The target is a bacterial toxin, or possibly one domain of it. Its binding site is a mostly helical surface where a patch of hydrophobic side chains is bordered by acidic ones. The binder is a minibinder of 64 residues that faces this site with two helices.

Target sequence: MARVTRRPEAEADILEIWLYIADDSVVEADRWIDRLDERLALWATQPKMGRARDELSPGIRSLPFGRYVVFFEPLPDGIDVVRVLHGSQDIDEQFQ

Starting binder sequence: SEKSDARRRVRFFARGIENQRKIVEYFREHGASPEKIENAERKLDRYEEAYEEVVREAEEIERQ

In silico complex, binder last:
């Protein structure tokens, strides 16, 4: 099975998004997590998918997930999730 | 199940709090600005408050 790991900042990003959605619906927040986990597992089997984002940090790639963008590094056996940001955020500022 | 979902939420928050403590510690150790440290600490406080509520709700579900 391909690995999915998450950096501390990505874990914090995910919790923030859960809280945002749960303000309206805890059930939908849980579903969002489930869908993200399923998508990350799929991407881990094809870790060179997505757009190269070396201008942010060497080796970083991104893929869209609904209103969010998932930033990750390929691993030999999967992916390491670096950040999960809303598509409207200033991405350059968030990486700095 | 409702009980299973509630337990998963408890574990999710517990992990998130542990993770946010690491972020706060990292900022303190590496001389981040006072504003950045305060912001990270406010996030930790919010997560801990939400955790208390998530645990309370899980306990209520267990009684049902």
């Amino acid at each position: 099975m391909a690995r999915v790991t998450r950096r501390p900042e990505a874990e914090a990003d995910i919790l923030e998004i859960w809280l945002y959605i749960a303000d309206d619906s805890v059930v939908e927040a849980d579903r969002w997590i489930d869908r993200l986990d399923e998508r990350l597992a799929l991407w881990a089997t094809q870790p060179k998918m997505g757009r190269a984002r070396d201008e942010l940090s060497p080796g970083i790639r991104s893929l869209p997930f609904g209103r969010y963008v998932v930033f990750f590094e390929p691993l030999p056996d999967g992916i390491d999730v670096v950040r999960v940001l809303h598509g409207s955020q200033d991405i350059d500022e968030q990486f700095q | 199940s409702e009980k299973s979902d509630a337990r998963r939420r408890v574990r999710f928050f517990a992990r998130g709090i542990e993770n946010q403590r690491k972020i706060v510690e990292y900022f303190r150790e590496h001389g981040a600005s006072p504003e950045k440290i305060e912001n990270a600490e406010r996030k930790l406080d919010r997560y801990e408050e939400a955790y208390e509520e998530v645990v309370r709700e899980a306990e209520e579900i267990e009684r049902q």

All structures and binding outcomes described here are computed predictions, not measurements.

At the start, the binder's first helix supplies most of the interface. Its Phe12 lies against target Ile14, Leu15, Trp18 and Ile33, and its Phe13 against Leu15, Trp18 and Leu19. Around them, binder Arg8, Arg9 and Arg15 form salt bridges with target Asp34, Asp30 and Glu11, respectively. From the second helix, Arg46 and Tyr47 reach target Glu16. Each mutant is built on and compared with the working design, meaning the best sequence so far.

Q20W, in the first helix, scores far below the working design. Binder Gln20 only grazes target Ala12, and with tryptophan there the binder can no longer be placed reliably. A light contact need not mean spare room, and the rigid indole may simply not fit.

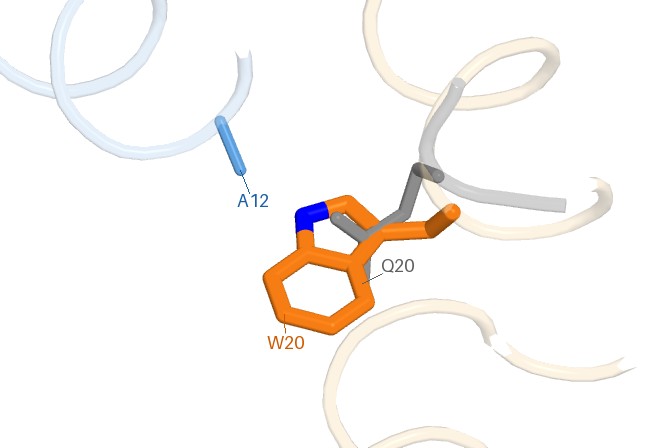
Q20W near target Ala12, with the old side chain in gray, the new one in orange and target residues in blue. Each close-up shows one of several predicted models, with close polar atoms joined by dashes; the text follows the consensus of the predictions, so the two can differ.

With F13V and G16M together, the modelled interaction gets much weaker. Binder Phe13 covers target Leu15, Trp18 and Leu19, while Gly16 just brushes Leu15. The mutant has no dependable binding geometry. Lost aromatic surface or crowding by methionine could be responsible, and the pair does not separate them.

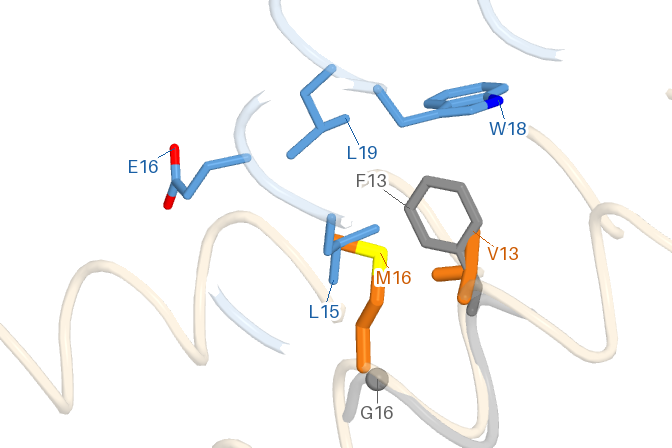
F13V and G16M laid onto the working design's pose, with target Leu15, Glu16, Trp18 and Leu19.

Combining R9L with R46Y is computed to be highly unfavorable. Binder Arg9 lies along target Trp18 and Val26 and pairs with Asp30, while binder Arg46 pairs with Glu16. Neither replacement is charged, which may explain why no convincing complex forms on this acidic surface.

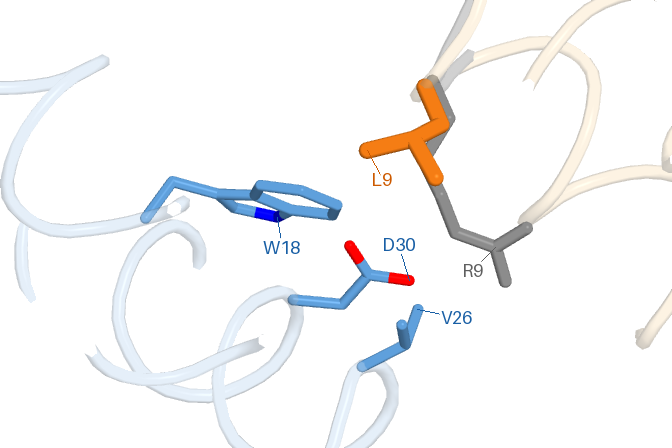
R9L superposed on the working design's pose, beside target Trp18, Val26 and Asp30.

R46P scores far below the working design. The salt bridge to target Glu16 becomes impossible, and the binder's placement is uncertain. Proline also lacks the backbone hydrogen needed for helical hydrogen bonding, so it may distort the second helix itself.

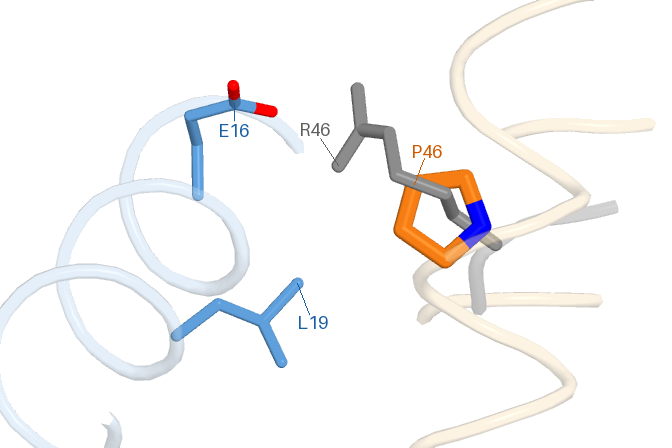
R46P with target Glu16 and Leu19.

D5N, near the start of the first helix, makes the modelled interaction weaker. Aspartate and asparagine both make only marginal contact with target Asp30. Removing a negative charge near another might seem helpful, and the contacts do not explain the loss.

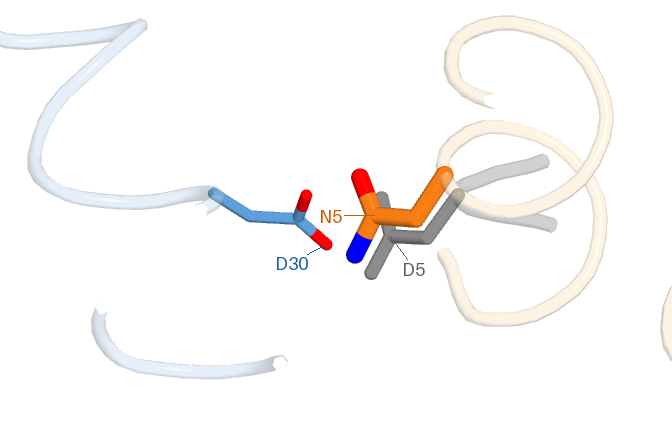
D5N beside target Asp30.

N19H is computed to be unfavorable. Histidine rests against target Pro8 and Glu11, just as asparagine does. Elsewhere, binder Ile23 gains contact with target Glu9 and binder Tyr47 loses its packing against Glu16, suggesting that the larger side chain shifts how the helices sit.

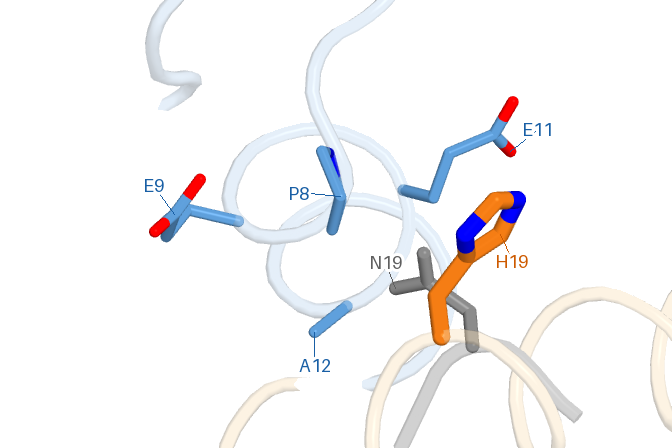
N19H among target Pro8, Glu9, Glu11 and Ala12.

The mutant carrying R9H and F13W scores far below the working design. Binder His9 hydrogen-bonds to target Asp30 but lacks arginine's salt bridge and its reach to Trp18 and Val26. Binder Trp13 keeps target Trp18 and Leu19 but loses Leu15. Binder Phe12 also parts from target Ile14, and Tyr47 from Leu19. The hydrophobic patch appears less well covered, though neither mutation can be blamed alone.

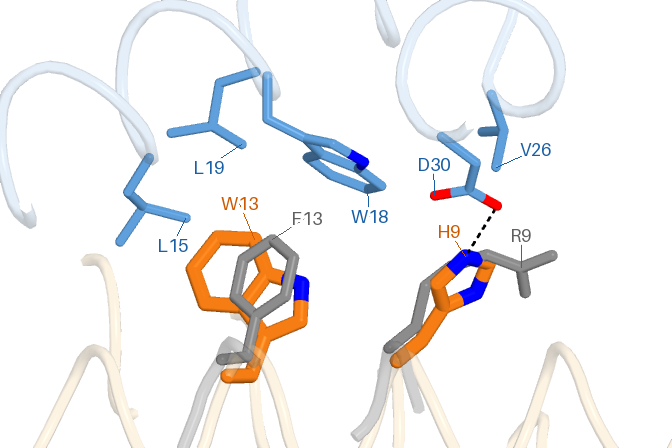
R9H and F13W with target Leu15, Trp18, Leu19, Val26 and Asp30.

When G16F and A50V are introduced, the modelled interaction gets much weaker. Binder Gly16 and Ala50 lightly touch target Leu15 and Leu19, respectively, and enlarging both leaves no well-defined complex. Both mutants that replace Gly16 fare badly, hinting that the helix needs a close approach here, although each carries a second mutation.

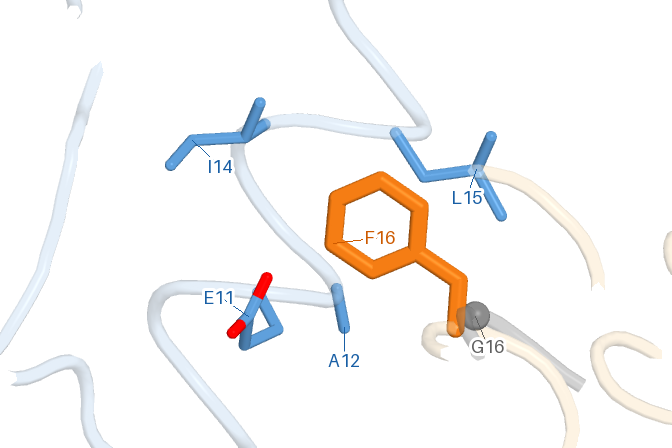
G16F with target Glu11, Ala12, Ile14 and Leu15.

R9A with F12I is computed to be strongly unfavorable. Alanine cannot span target Trp18, Val26 and Asp30 as arginine does, and isoleucine lacks the broad ring that sits among target Ile14, Leu15, Trp18 and Ile33. The prediction settles on no trustworthy arrangement, plausibly because two central side chains shrink at once.

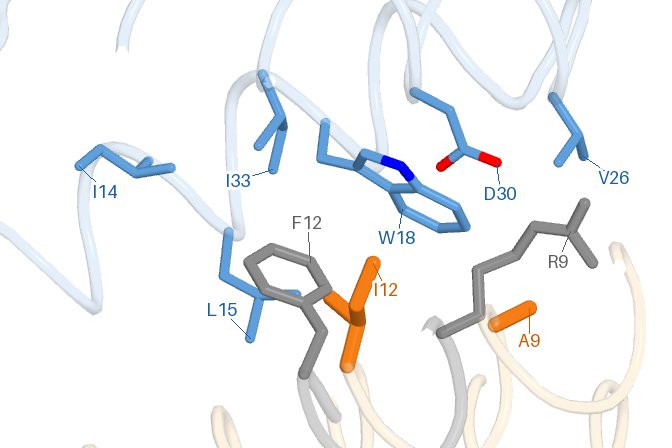
F12I and R9A with target Ile14, Leu15, Trp18, Val26, Asp30 and Ile33.

N19F scores far below the working design. Binder Asn19 fits against target Pro8 and Glu11, whereas phenylalanine leaves the binding mode unresolved. Taken with histidine, this suggests that the penalty at position 19 grows with side-chain size. The working design is still the starting sequence.

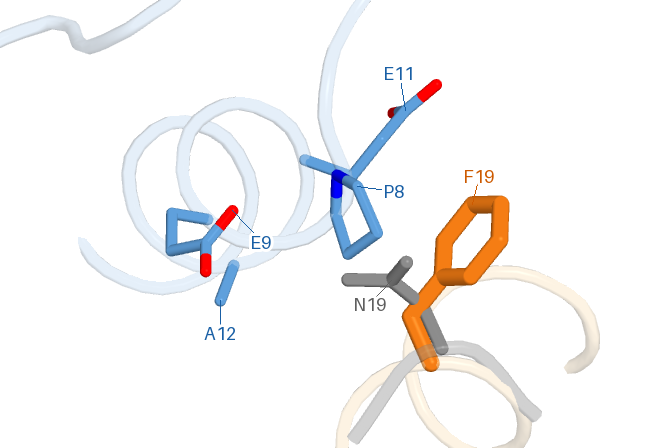
N19F near target Pro8, Glu9, Glu11 and Ala12.

Y47S, in the second helix, makes the modelled interaction stronger. Binder Tyr47 lies against target Leu15, Glu16 and Leu19 and hydrogen-bonds to Glu16, while serine merely skims the leucines. The surrounding contacts reorganize: binder Gln20 settles against target Ala12, Ile23 moves from target Pro8 to Glu9, and Lys43 meets target Glu16 as Arg46 loses its salt bridge there. Despite its own contacts, the tyrosine may have held the helices away from a better fit. Y47S is carried forward.

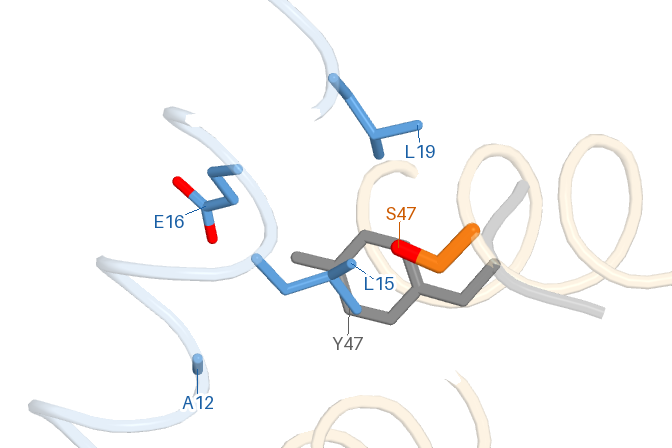
Y47S with target Ala12, Leu15, Glu16 and Leu19.

E49R scores above this new working design. Neither side chain makes a persistent contact with the target, so direct contacts offer no explanation. The charge reversal could suit the acidic site at a distance, or it could affect the binder's own helices. E49R is kept.

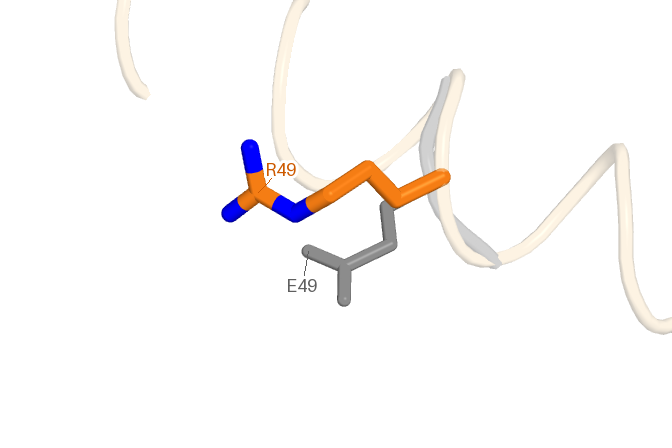
E49R, with no target residue close enough to be drawn.

With K43Q, the modelled interaction gets weaker. Binder Lys43 now forms a salt bridge with target Glu16, and glutamine preserves the packing but not the charge pair. Binder Arg9 also loses touch with target Val26. The positive charge probably matters here, and lysine stays.

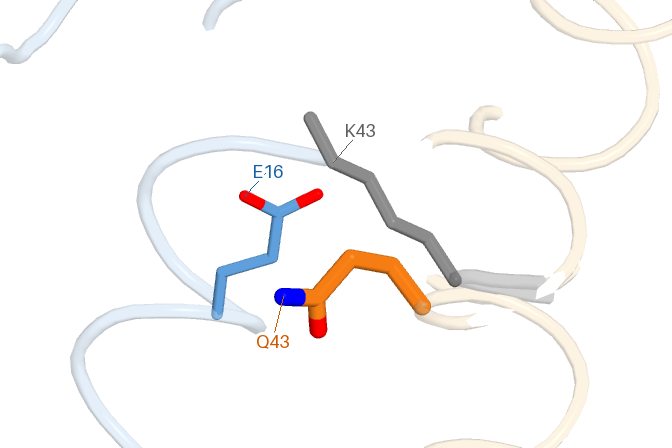
K43Q beside target Glu16.

R15V together with S47F is computed to be unfavorable. Binder Val15 still touches target Glu11 but cannot form a salt bridge. Binder Phe47 spreads over target Ala12, Leu15, Glu16 and Leu19, and Arg46 regains its bridge to Glu16. However, binder Gln20 leaves target Ala12, and binder Asp5 comes close to the like-charged Asp30. A ring at position 47 seems to partly reverse the earlier rearrangement, though its effect is not isolated. Neither mutation is kept.

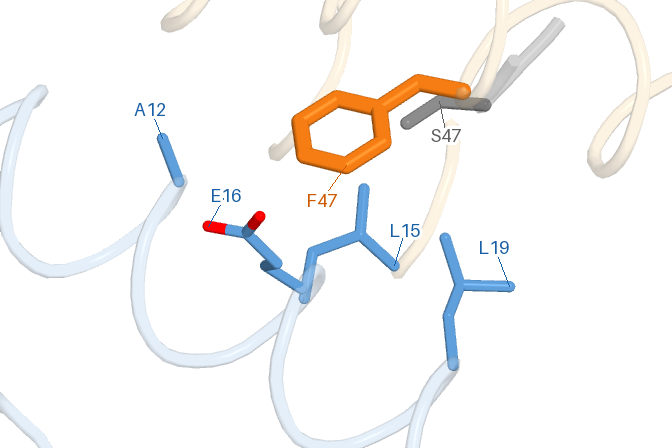
S47F with target Ala12, Leu15, Glu16 and Leu19.

The pair F13V and N19A scores far above the working design. Binder Val13 holds target Leu15 and Trp18 but gives up Leu19, and Ala19 holds target Pro8 but gives up Glu11. The salt bridge from binder Arg15 to Glu11 also disappears. Lost contacts alone do not explain a gain, but smaller side chains may let the first helix sit more comfortably, which would fit the results for histidine and phenylalanine at position 19. Credit belongs to the pair, and both are carried forward. F13V also appeared in the poor mutant with G16M, so its partner or the surrounding sequence evidently matters.

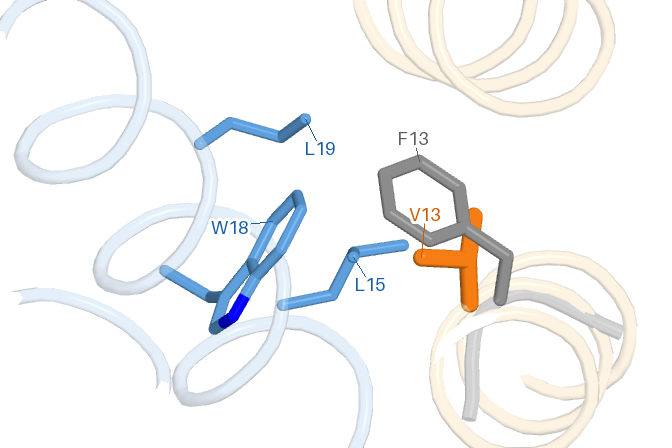
F13V with target Leu15, Trp18 and Leu19.

A50L weakens the modelled interaction. Where alanine scarcely reaches target Leu19, leucine presses against both Trp18 and Leu19, and binder Arg15 recovers its bridge to Glu11. In exchange, binder Val13 loses target Leu15 and Trp18, and Lys43 loses its bridge to Glu16. Added bulk on the second helix may prop part of the first away from the patch. Ala50 stays.

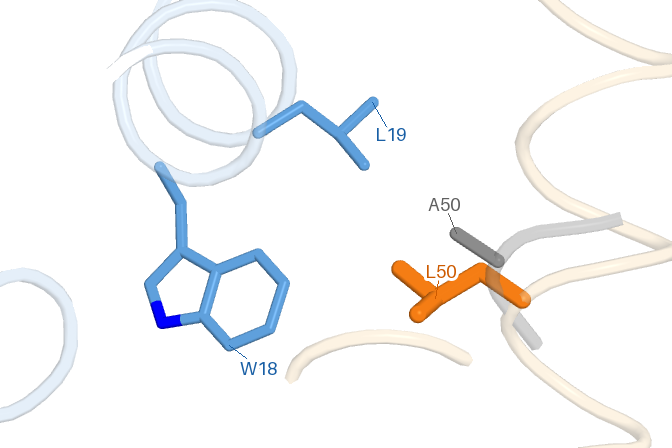
A50L beside target Trp18 and Leu19.

R9Y is computed to be very unfavorable. Tyrosine touches target Asp30 and hydrogen-bonds to Asp34, but arginine's salt bridge to Asp30 and its packing along Trp18 and Val26 are gone. Binder Ile23 also loses target Pro8. Arginine seems to suit this spot because its long stem covers nonpolar surface while its charged tip reaches an acid. The mutation is dropped.

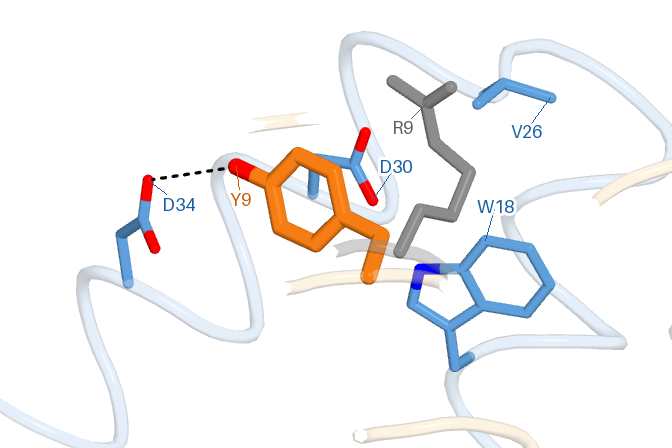
R9Y with target Trp18, Val26, Asp30 and Asp34.

The best design overall carries F13V, N19A, Y47S and E49R. It scores far above the starting sequence, and its interface is predicted with confidence.

Final binder sequence: SEKSDARRRVRFVARGIEAQRKIVEYFREHGASPEKIENAERKLDRSERAYEEVVREAEEIERQ

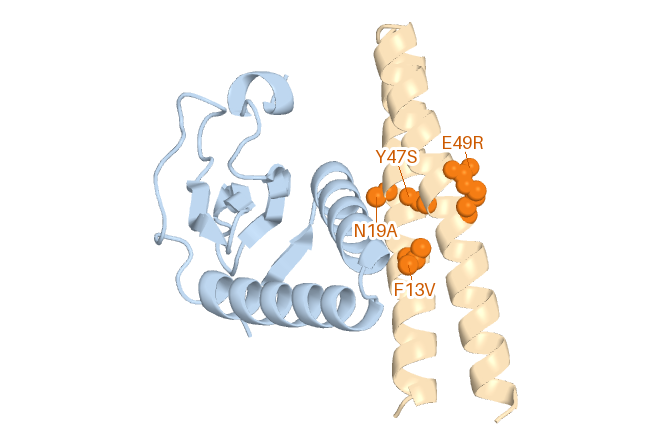
The final complex, with the target in pale blue, the binder in pale orange and the side chains that differ from the start as orange spheres.

Against this target, the predictions favor a compact hydrophobic center bordered by positive charge. Binder Phe12 sits among target Ile14, Leu15, Trp18 and Ile33, with the smaller Val13 beside it. Binder Arg8, Arg9 and Lys43 pair with target Asp34, Asp30 and Glu16, and single mutations support the importance of Arg9 and Lys43. Along the first helix, Arg15, Ala19, Gln20 and Ile23 cover the target from Pro8 to Ala12. Small residues are favored at binder positions 19, 47 and 50, and probably at 16, while arginine is preferred to glutamate at 49. The predictions argue against replacing Arg9, neutralizing Lys43, putting proline in the second helix, or placing large rings at 19 or 20. They also warn against bulk that gains contacts for one side chain at the expense of the fit around it.